Biochemist: The target is an HTH hxlR-type domain-containing protein: MDETSTHLYVPIPPEAREVCLGPDGSVAHVTRVIRMIHGRWKLPILFRLYADPSMRTLQLKRDLPGISQKMLTQHLRELAEDGLVDRVDFCEKPLRVQYQLSEMGRQLLPVLIAARSFSIHHPA

The starting nanobody, numbered sequentially along its chain, is: QVQLQESGGGLVQAGGSLRLSCAASGSTSRIKAMGWYRQAPGKEREFVAGIYRNGDTTYADSVKGRFTISRDNDTVYLQMNSLKPEDTAVYYCAAAAERRGSTYRARAYWGQGTQVTVSS

Structure prediction before any mutation:
Amino acid sequence: MDETSTHLYVPIPPEAREVCLGPDGSVAHVTRVIRMIHGRWKLPILFRLYADPSMRTLQLKRDLPGISQKMLTQHLRELAEDGLVDRVDFCEKPLRVQYQLSEMGRQLLPVLIAARSFSIHHPA
Amino acid sequence: QVQLQESGGGLVQAGGSLRLSCAASGSTSRIKAMGWYRQAPGKEREFVAGIYRNGDTTYADSVKGRFTISRDNDTVYLQMNSLKPEDTAVYYCAAAAERRGSTYRARAYWGQGTQVTVSS
């Protein structure tokens, strides 16, 4: 880990503080991850795709009670644009498009599991 | 742009083993993941196992503990142990490849399929 990416606390000297709070500091990097998963449906979708490695949108909608088709489509697009899921065209007739976690999306799962572990060990 | 060649299917008795191979050629640098699907008569093609570029693997629940996917460069293998009659299907190699400069839009390429028949 380099110094600019591993500052876990804000240093006392102002010039070192700027590095930690700047665009390559830990605050910026963690904030980016949190932004990628914010919203009511992002985490449910990610965990559902983790449990089933290849899902049609109809099956996803069925397994996530309360989500509208519009919300599902929007959230999948945002997850894809952030690189967390892949939209795979099966090139079949009738059209078959499925979603799966990308390599990046799978690498996020240990972070989410650690967050779950924190919550379990520190109950409200 | 991606060509897939499967081999290794055949007839085997229940409890037996088979190893499938799939060699990818063409524009292989765009491949994000490779894997296996299978299709029994009258059923949709279903996921069996997948492997990402970084080596991460995924399995359908029905094959966990019995099947192992692995990769050597652009060749993917499926070791199938403890085979059951319900594993009888045509097995298709699949590759998900990046589409037109988009890293999150992919298309699937398919092999021609290899028959696996498990007799009781």

Structural biologist: All the structures and binding effects we discuss are computed predictions, not laboratory measurements.

Biochemist: Tighter or looser binding after T58→V, A96→T and Y104→Q in the binder?

Structural biologist: Looser, in the prediction. V58 still rests against target P53 and R106, and Q104 keeps the tyrosine's contacts with target A80, E81 and the R87 backbone. T96 packs more closely on target V88, and binder R45 gains a salt bridge to target E92, so the contacts don't explain the decline.

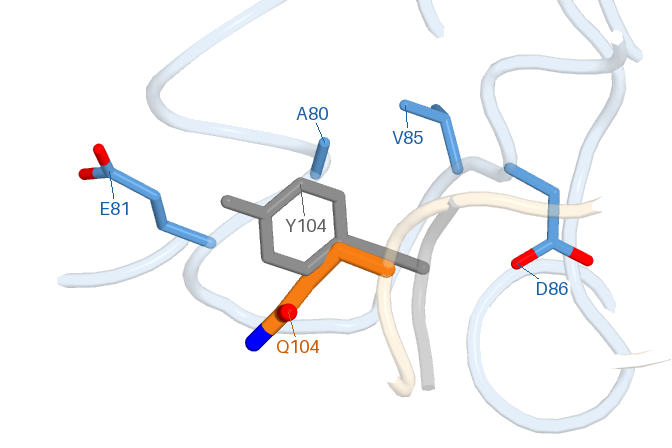
Binder Y104→Q beside target A80 and E81, with the old side chain gray, the new one orange and target residues blue. Dashes in these pictures mark polar contacts in a single prediction; the description keeps to bonds found in a majority of the models.

Biochemist: What happens to affinity when Y52→N, D56→G and Y104→I are introduced?

Structural biologist: Predicted affinity falls sharply, and no reliable pose emerges. In the parent sequence, Y52 hydrogen-bonds to the target's L101 backbone and lies against S102, E103 and R106, while binder D56 pairs with that arginine. Losing both ring and charge may undo this patch, though Y104 changes too.

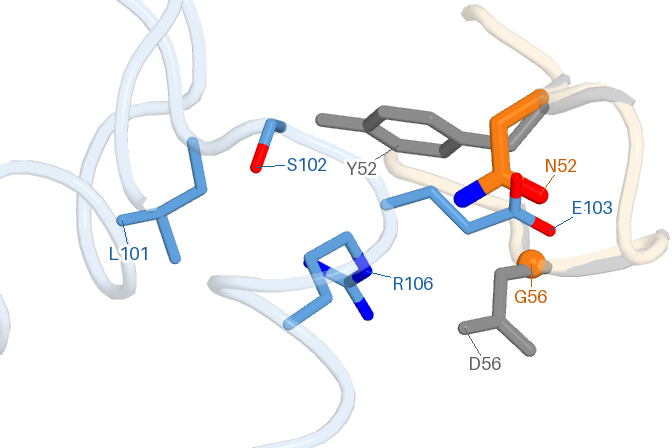
Y52→N and D56→G, laid onto the parent's pose, near target L101, E103 and R106.

Biochemist: Is the T57→V, A96→N, R99→G version a better binder than the parent sequence?

Structural biologist: No, it's predicted to be far poorer, and its placement is uncertain. T57 and A96 originally just brush target R106 and V88, while R99 forms a salt bridge with target D89. No single mutation can be blamed.

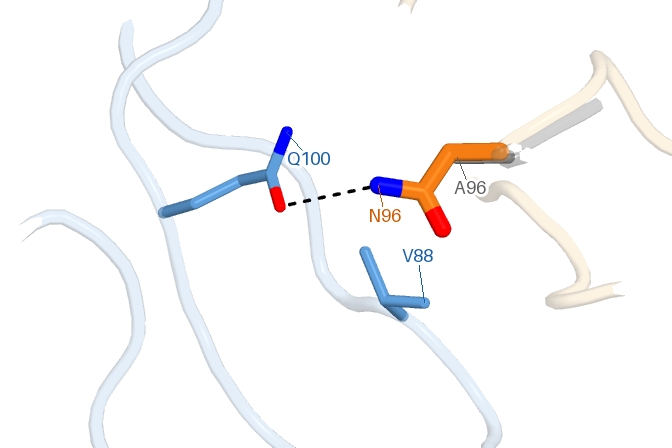
A96→N beside target V88 and Q100.

Biochemist: Tighter or looser after Y52→R, N54→D, A96→K and R99→V?

Structural biologist: Much looser, as modelled, with no dependable pose. Binder N54 normally hydrogen-bonds to target E103, and an aspartate could repel that glutamate. The Y52 ring also disappears, and K96 would bring a charge near the target's nonpolar V88.

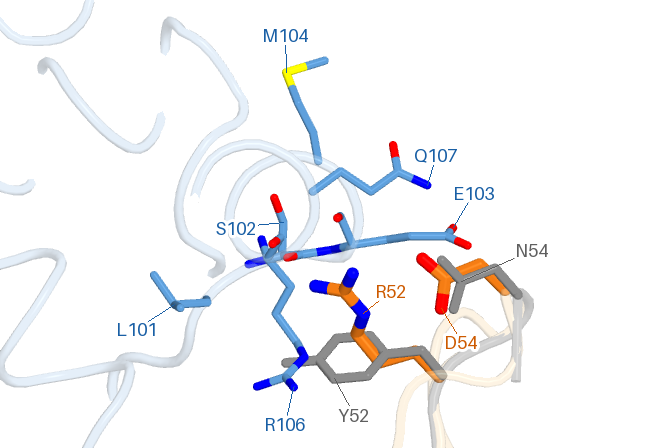
Y52→R and N54→D, overlaid on the parent's pose, near target L101, E103 and R106.

Biochemist: How does affinity respond to K32→V, R53→F and A108→L?

Structural biologist: Computed affinity drops steeply, leaving the binding geometry unresolved. Valine cannot keep K32's salt bridge to target D86. A108 bonds to the backbone of target D89 and sits against F90, where leucine might fit less well. Binder R53 has little contact to lose.

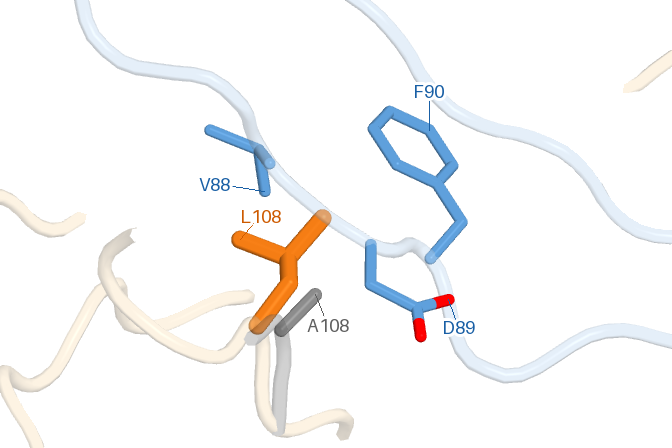
A108→L, placed on the parent's pose, beside target V88, D89 and F90.

Biochemist: Does the R53→G, T58→E, R105→L version bind better than the parent sequence?

Structural biologist: No, it's expected to bind far worse, and it can't be placed reliably. R53 and R105 only graze the target, but T58 nestles against target P53 and R106. Glutamate may be too long or polar there despite the nearby arginine, though its effect isn't isolated.

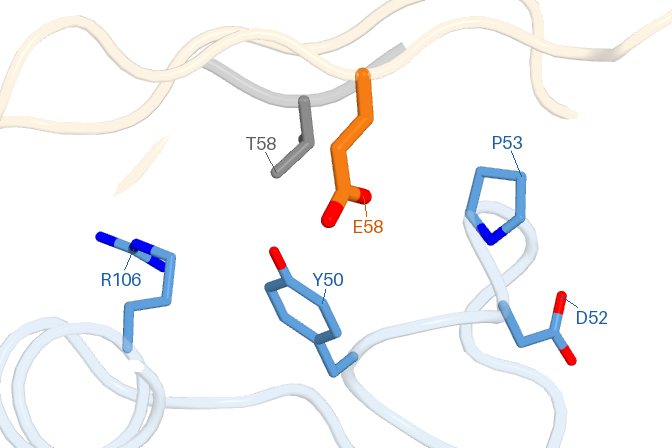
T58→E among target Y50, D52, P53 and R106.

Biochemist: Tighter or looser with Y52→F, T57→R, A96→F and R107→L?

Structural biologist: Far looser by prediction, without a trustworthy pose. F52 lacks the hydroxyl for bonding to the target's L101 backbone, R57 could repel target R106, and F96 could crowd target V88. Binder R107's contact with target C91 is also at stake.

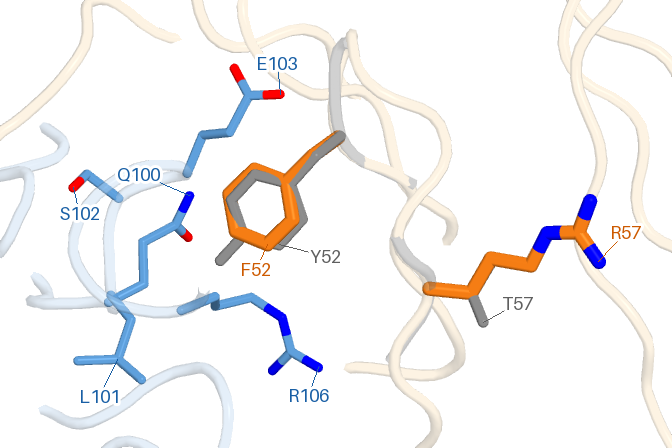
Y52→F and T57→R, superimposed on the parent's pose, near target L101 and R106.

Biochemist: What happens to affinity with N54→P, D56→Y, T58→I and R105→L?

Structural biologist: Modelled affinity falls a long way. P54 loses both hydrogen bonds to target E103, consistent with proline having no donor. Y56 trades the salt bridge with target R106 for packing against Q107, and binder Y37 loses its bond to target S54. I58 keeps its neighbours and L105 leans on target R87, but packing apparently cannot replace those polar links.

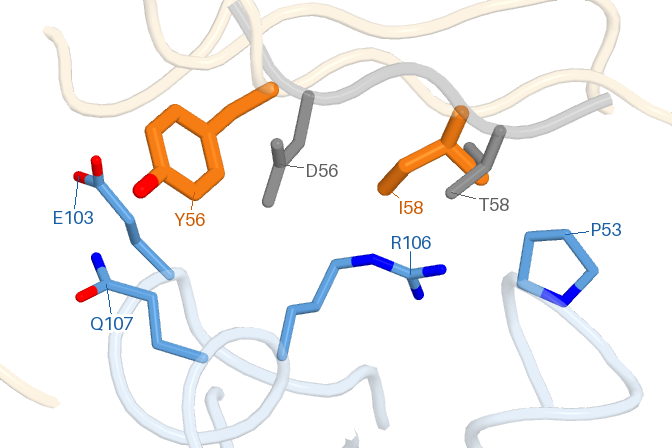
T58→I and D56→Y beside target P53, R106 and Q107.

Biochemist: Is the Y52→R, R53→N, T58→S, Y104→F version the better binder?

Structural biologist: No, it's computed to be much poorer, with no settled pose. Y52 and T58 both normally press against target R106. Arginine at 52 could repel it, and serine offers less packing surface, but these are inferences.

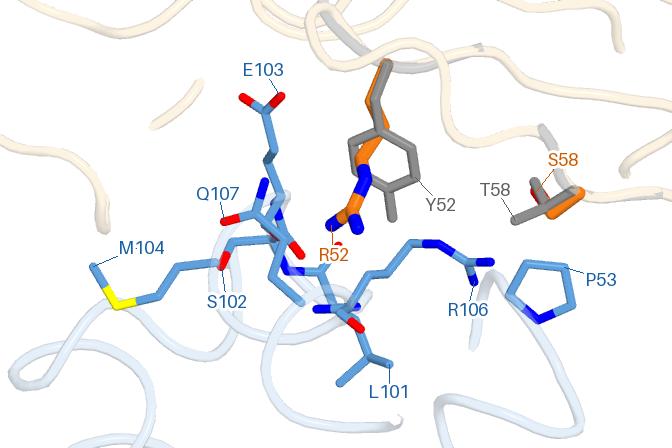
Y52→R and T58→S, laid onto the parent's pose, near target P53, E103 and R106.

Biochemist: Tighter or looser after T58→V, R105→N and A106→L?

Structural biologist: Tighter, in the prediction, so this becomes the parent sequence. L106 keeps alanine's backbone bonds to target R87 and D89 and extends its packing from V88 to D86, plausibly covering that strand better. V58 and N105 make much the same contacts as before, while binder K32 and Y52 lose packing on target D86 and L101, respectively. The credit belongs to the three mutations together.

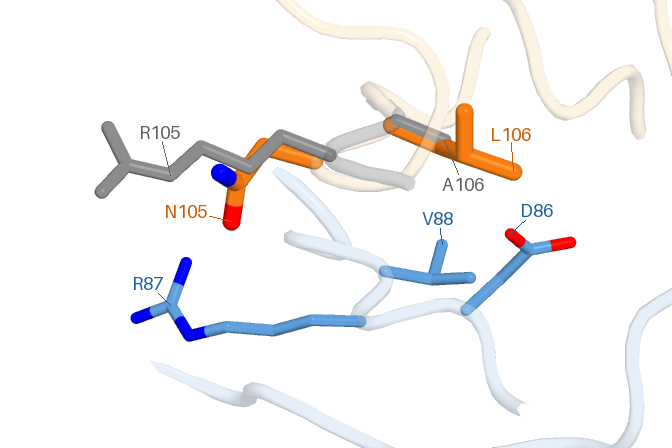
A106→L and R105→N along target D86, R87 and V88.

Biochemist: What happens to affinity when D56→N, Y104→N, L106→R and R107→L enter this new parent sequence?

Structural biologist: It's predicted to fall heavily. Binder R106 gains a salt bridge to target D86, but binder K32 loses its own, suggesting competition. N104 no longer reaches target E81, and binder R99 loses its bridge to target D89. L107 adds packing on D89, and position 56 only skims target Q107 before and after.

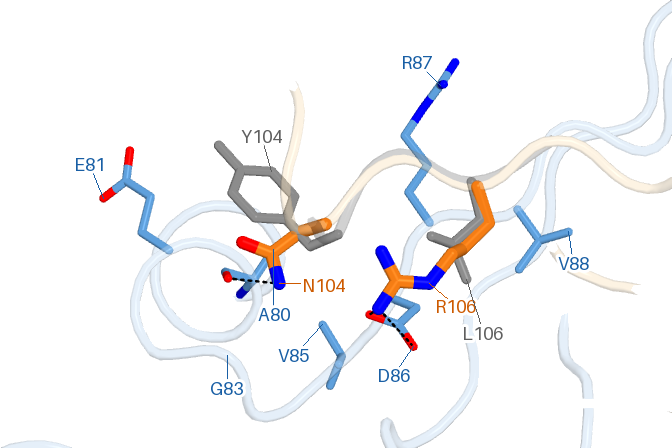
Y104→N and L106→R near target A80, E81, D86 and V88.

Biochemist: Does the A33→T, T57→W, N105→Y, L106→Y version improve on the parent sequence?

Structural biologist: No, its modelled binding is far poorer. Y105 settles against target R87, Y106 retains leucine's contacts, and T33 and W57 remain peripheral. However, binder K32 loses its salt bridge to target D86, and binder N54 a hydrogen bond to target E103. The added bulk may shift the fit.

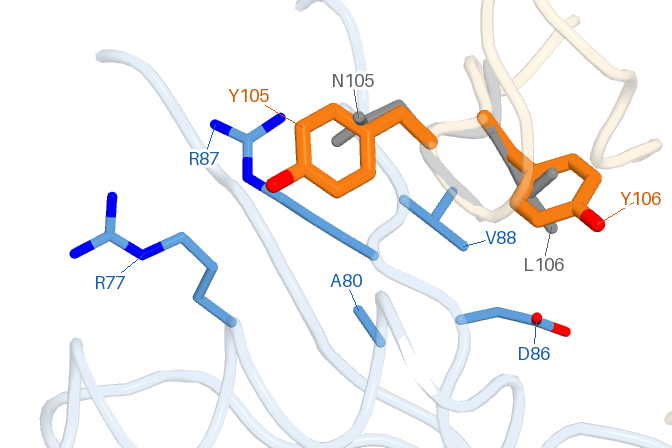
L106→Y and N105→Y beside target D86, R87 and V88.

Biochemist: Tighter or looser following K32→S, R99→K, N105→Y and L106→Y?

Structural biologist: Much looser, as computed. The tyrosines sit as in the previous trial. Short, neutral S32 cannot form the salt bridge to target D86, and K99 lies near the target's positive R87 instead of pairing with D89. Poorer charge matching may contribute.

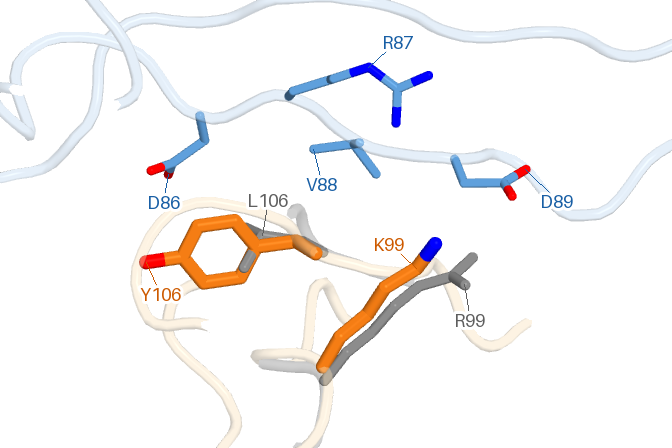
L106→Y and R99→K near target D86, R87 and D89.

Biochemist: What do Y52→D, R99→D and L106→N do to affinity?

Structural biologist: Expected affinity falls greatly. D52 pairs with target R106, but gives up the ring's packing and the bond to L101, and sits near negative E103. D99 leaves the interface. N106 adds a bond to the target's R87 backbone but stops covering D86. Backbone bonds from binder R45 and N54 also vanish, suggesting a wider disturbance.

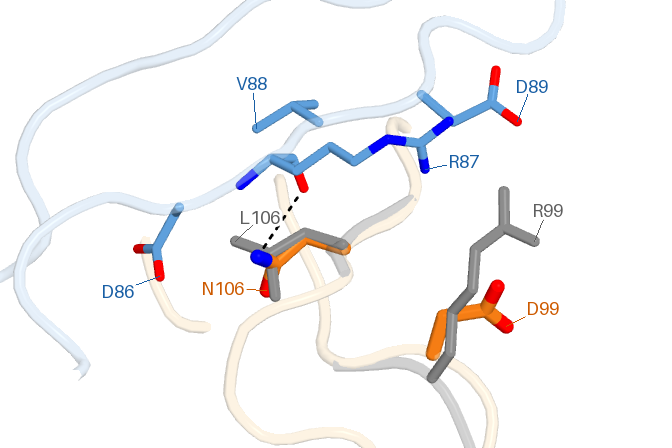
L106→N and R99→D along target D86, R87, V88 and D89.

Biochemist: Is the Y52→D, R53→T, Y59→W, A108→M version a better binder?

Structural biologist: No, it's predicted to be far weaker. M108 extends its packing from target F90 to M55, V88 and D89, while T53 and W59 make no lasting contact. D52 again exchanges tyrosine's network for one salt bridge. The same backbone bonds from binder R45 and N54 go, and binder F47 leaves target P53. These losses seem to outweigh the extra packing.

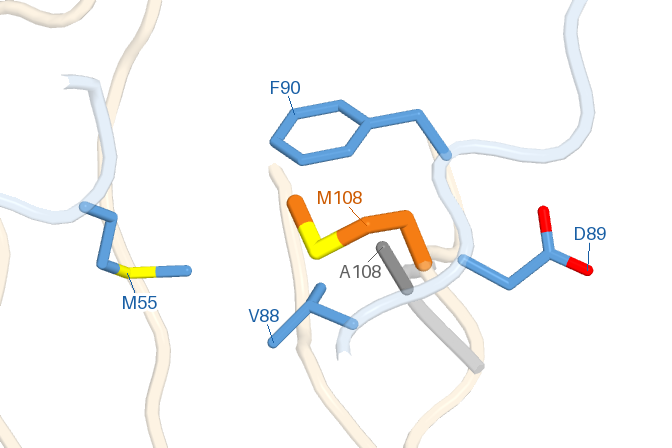
A108→M among target M55, V88, D89 and F90.

Biochemist: Tighter or looser after Y52→W, N105→R, L106→I and R107→T?

Structural biologist: Far looser in the model, with no convincing pose. R105 merely restores the starting residue. Tryptophan may be unable to reproduce Y52's bond to target L101, and branched I106 and T107 might fit differently along the target strand. Without a pose, the cause stays open.

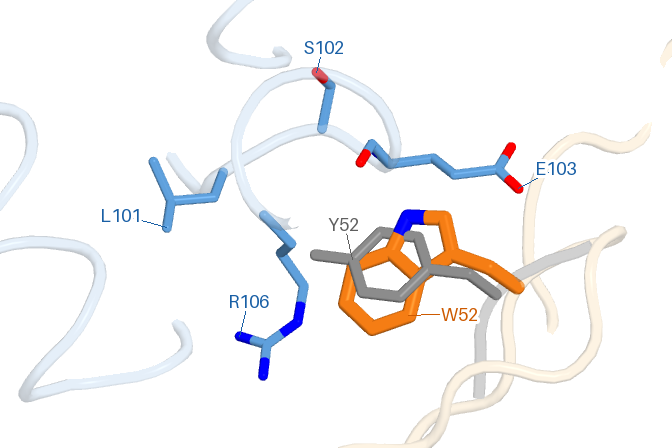
Y52→W beside target L101, S102, E103 and R106.

Biochemist: What happens to affinity with A33→I, T57→A, R99→L and R100→P?

Structural biologist: Predicted affinity rises, and all four are kept. I33 and A57 only graze the target, position 100 still makes no steady contact, and L99 gives up the salt bridge to target D89, so that bridge appears dispensable. Binder D56 now rests against target R106 and regains its salt bridge there. Proline might stiffen CDR3, but the mutated residues' own contacts don't explain the gain.

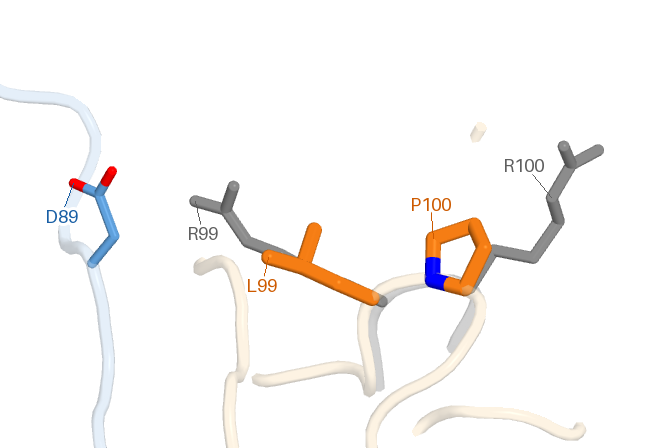
R99→L and R100→P with target D89.

Biochemist: Which design is best overall?

Structural biologist: That one, carrying A33→I, T57→A, T58→V, R99→L, R100→P, R105→N and A106→L. It has a confidently modelled interface and is predicted to bind far better than the start: QVQLQESGGGLVQAGGSLRLSCAASGSTSRIKIMGWYRQAPGKEREFVAGIYRNGDAVYADSVKGRFTISRDNDTVYLQMNSLKPEDTAVYYCAAAAELPGSTYNLRAYWGQGTQVTVSS

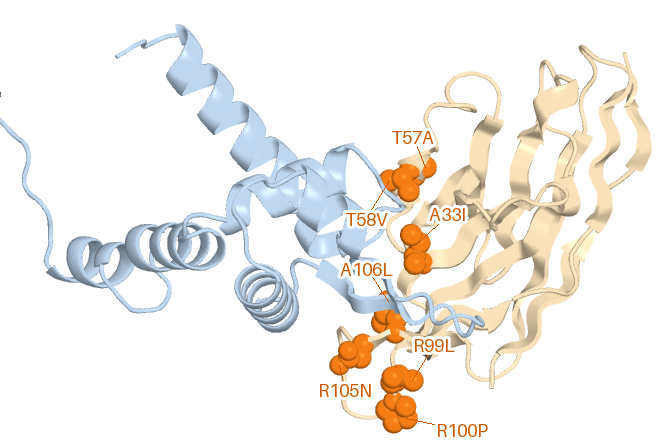
The final complex, with the target pale blue, the binder pale orange and side chains that differ from the start as orange spheres.

Biochemist: What does this target want from a binder?

Structural biologist: The predictions favor a CDR3 whose backbone, at 104, 106 and 108, pairs with the target strand at R87 and D89. The preferred side chains are tyrosine at 104 against target A80 and E81, leucine at 106 over D86 and V88, and small alanine at 108 beside F90.

In CDR2, they favor Y52's ring and hydroxyl at target L101, neutral N54 bonding to target E103, acidic D56 facing target R106, and a compact residue such as V58 against target P53. Binder K32 and E44 supply charges opposite target D86 and R56, while the framework aromatics Y37, F47 and W110 cover target F90, P53 and S54.

They disfavor variants that replace Y52 or N54, break K32's salt bridge, enlarge A96 or A108, or put charged, polar or aromatic residues at binder 106. Those mutations always come with others, so each warning is an inference. Both predicted gains preserve the strand pairing and Y52 while adjusting the residues around them.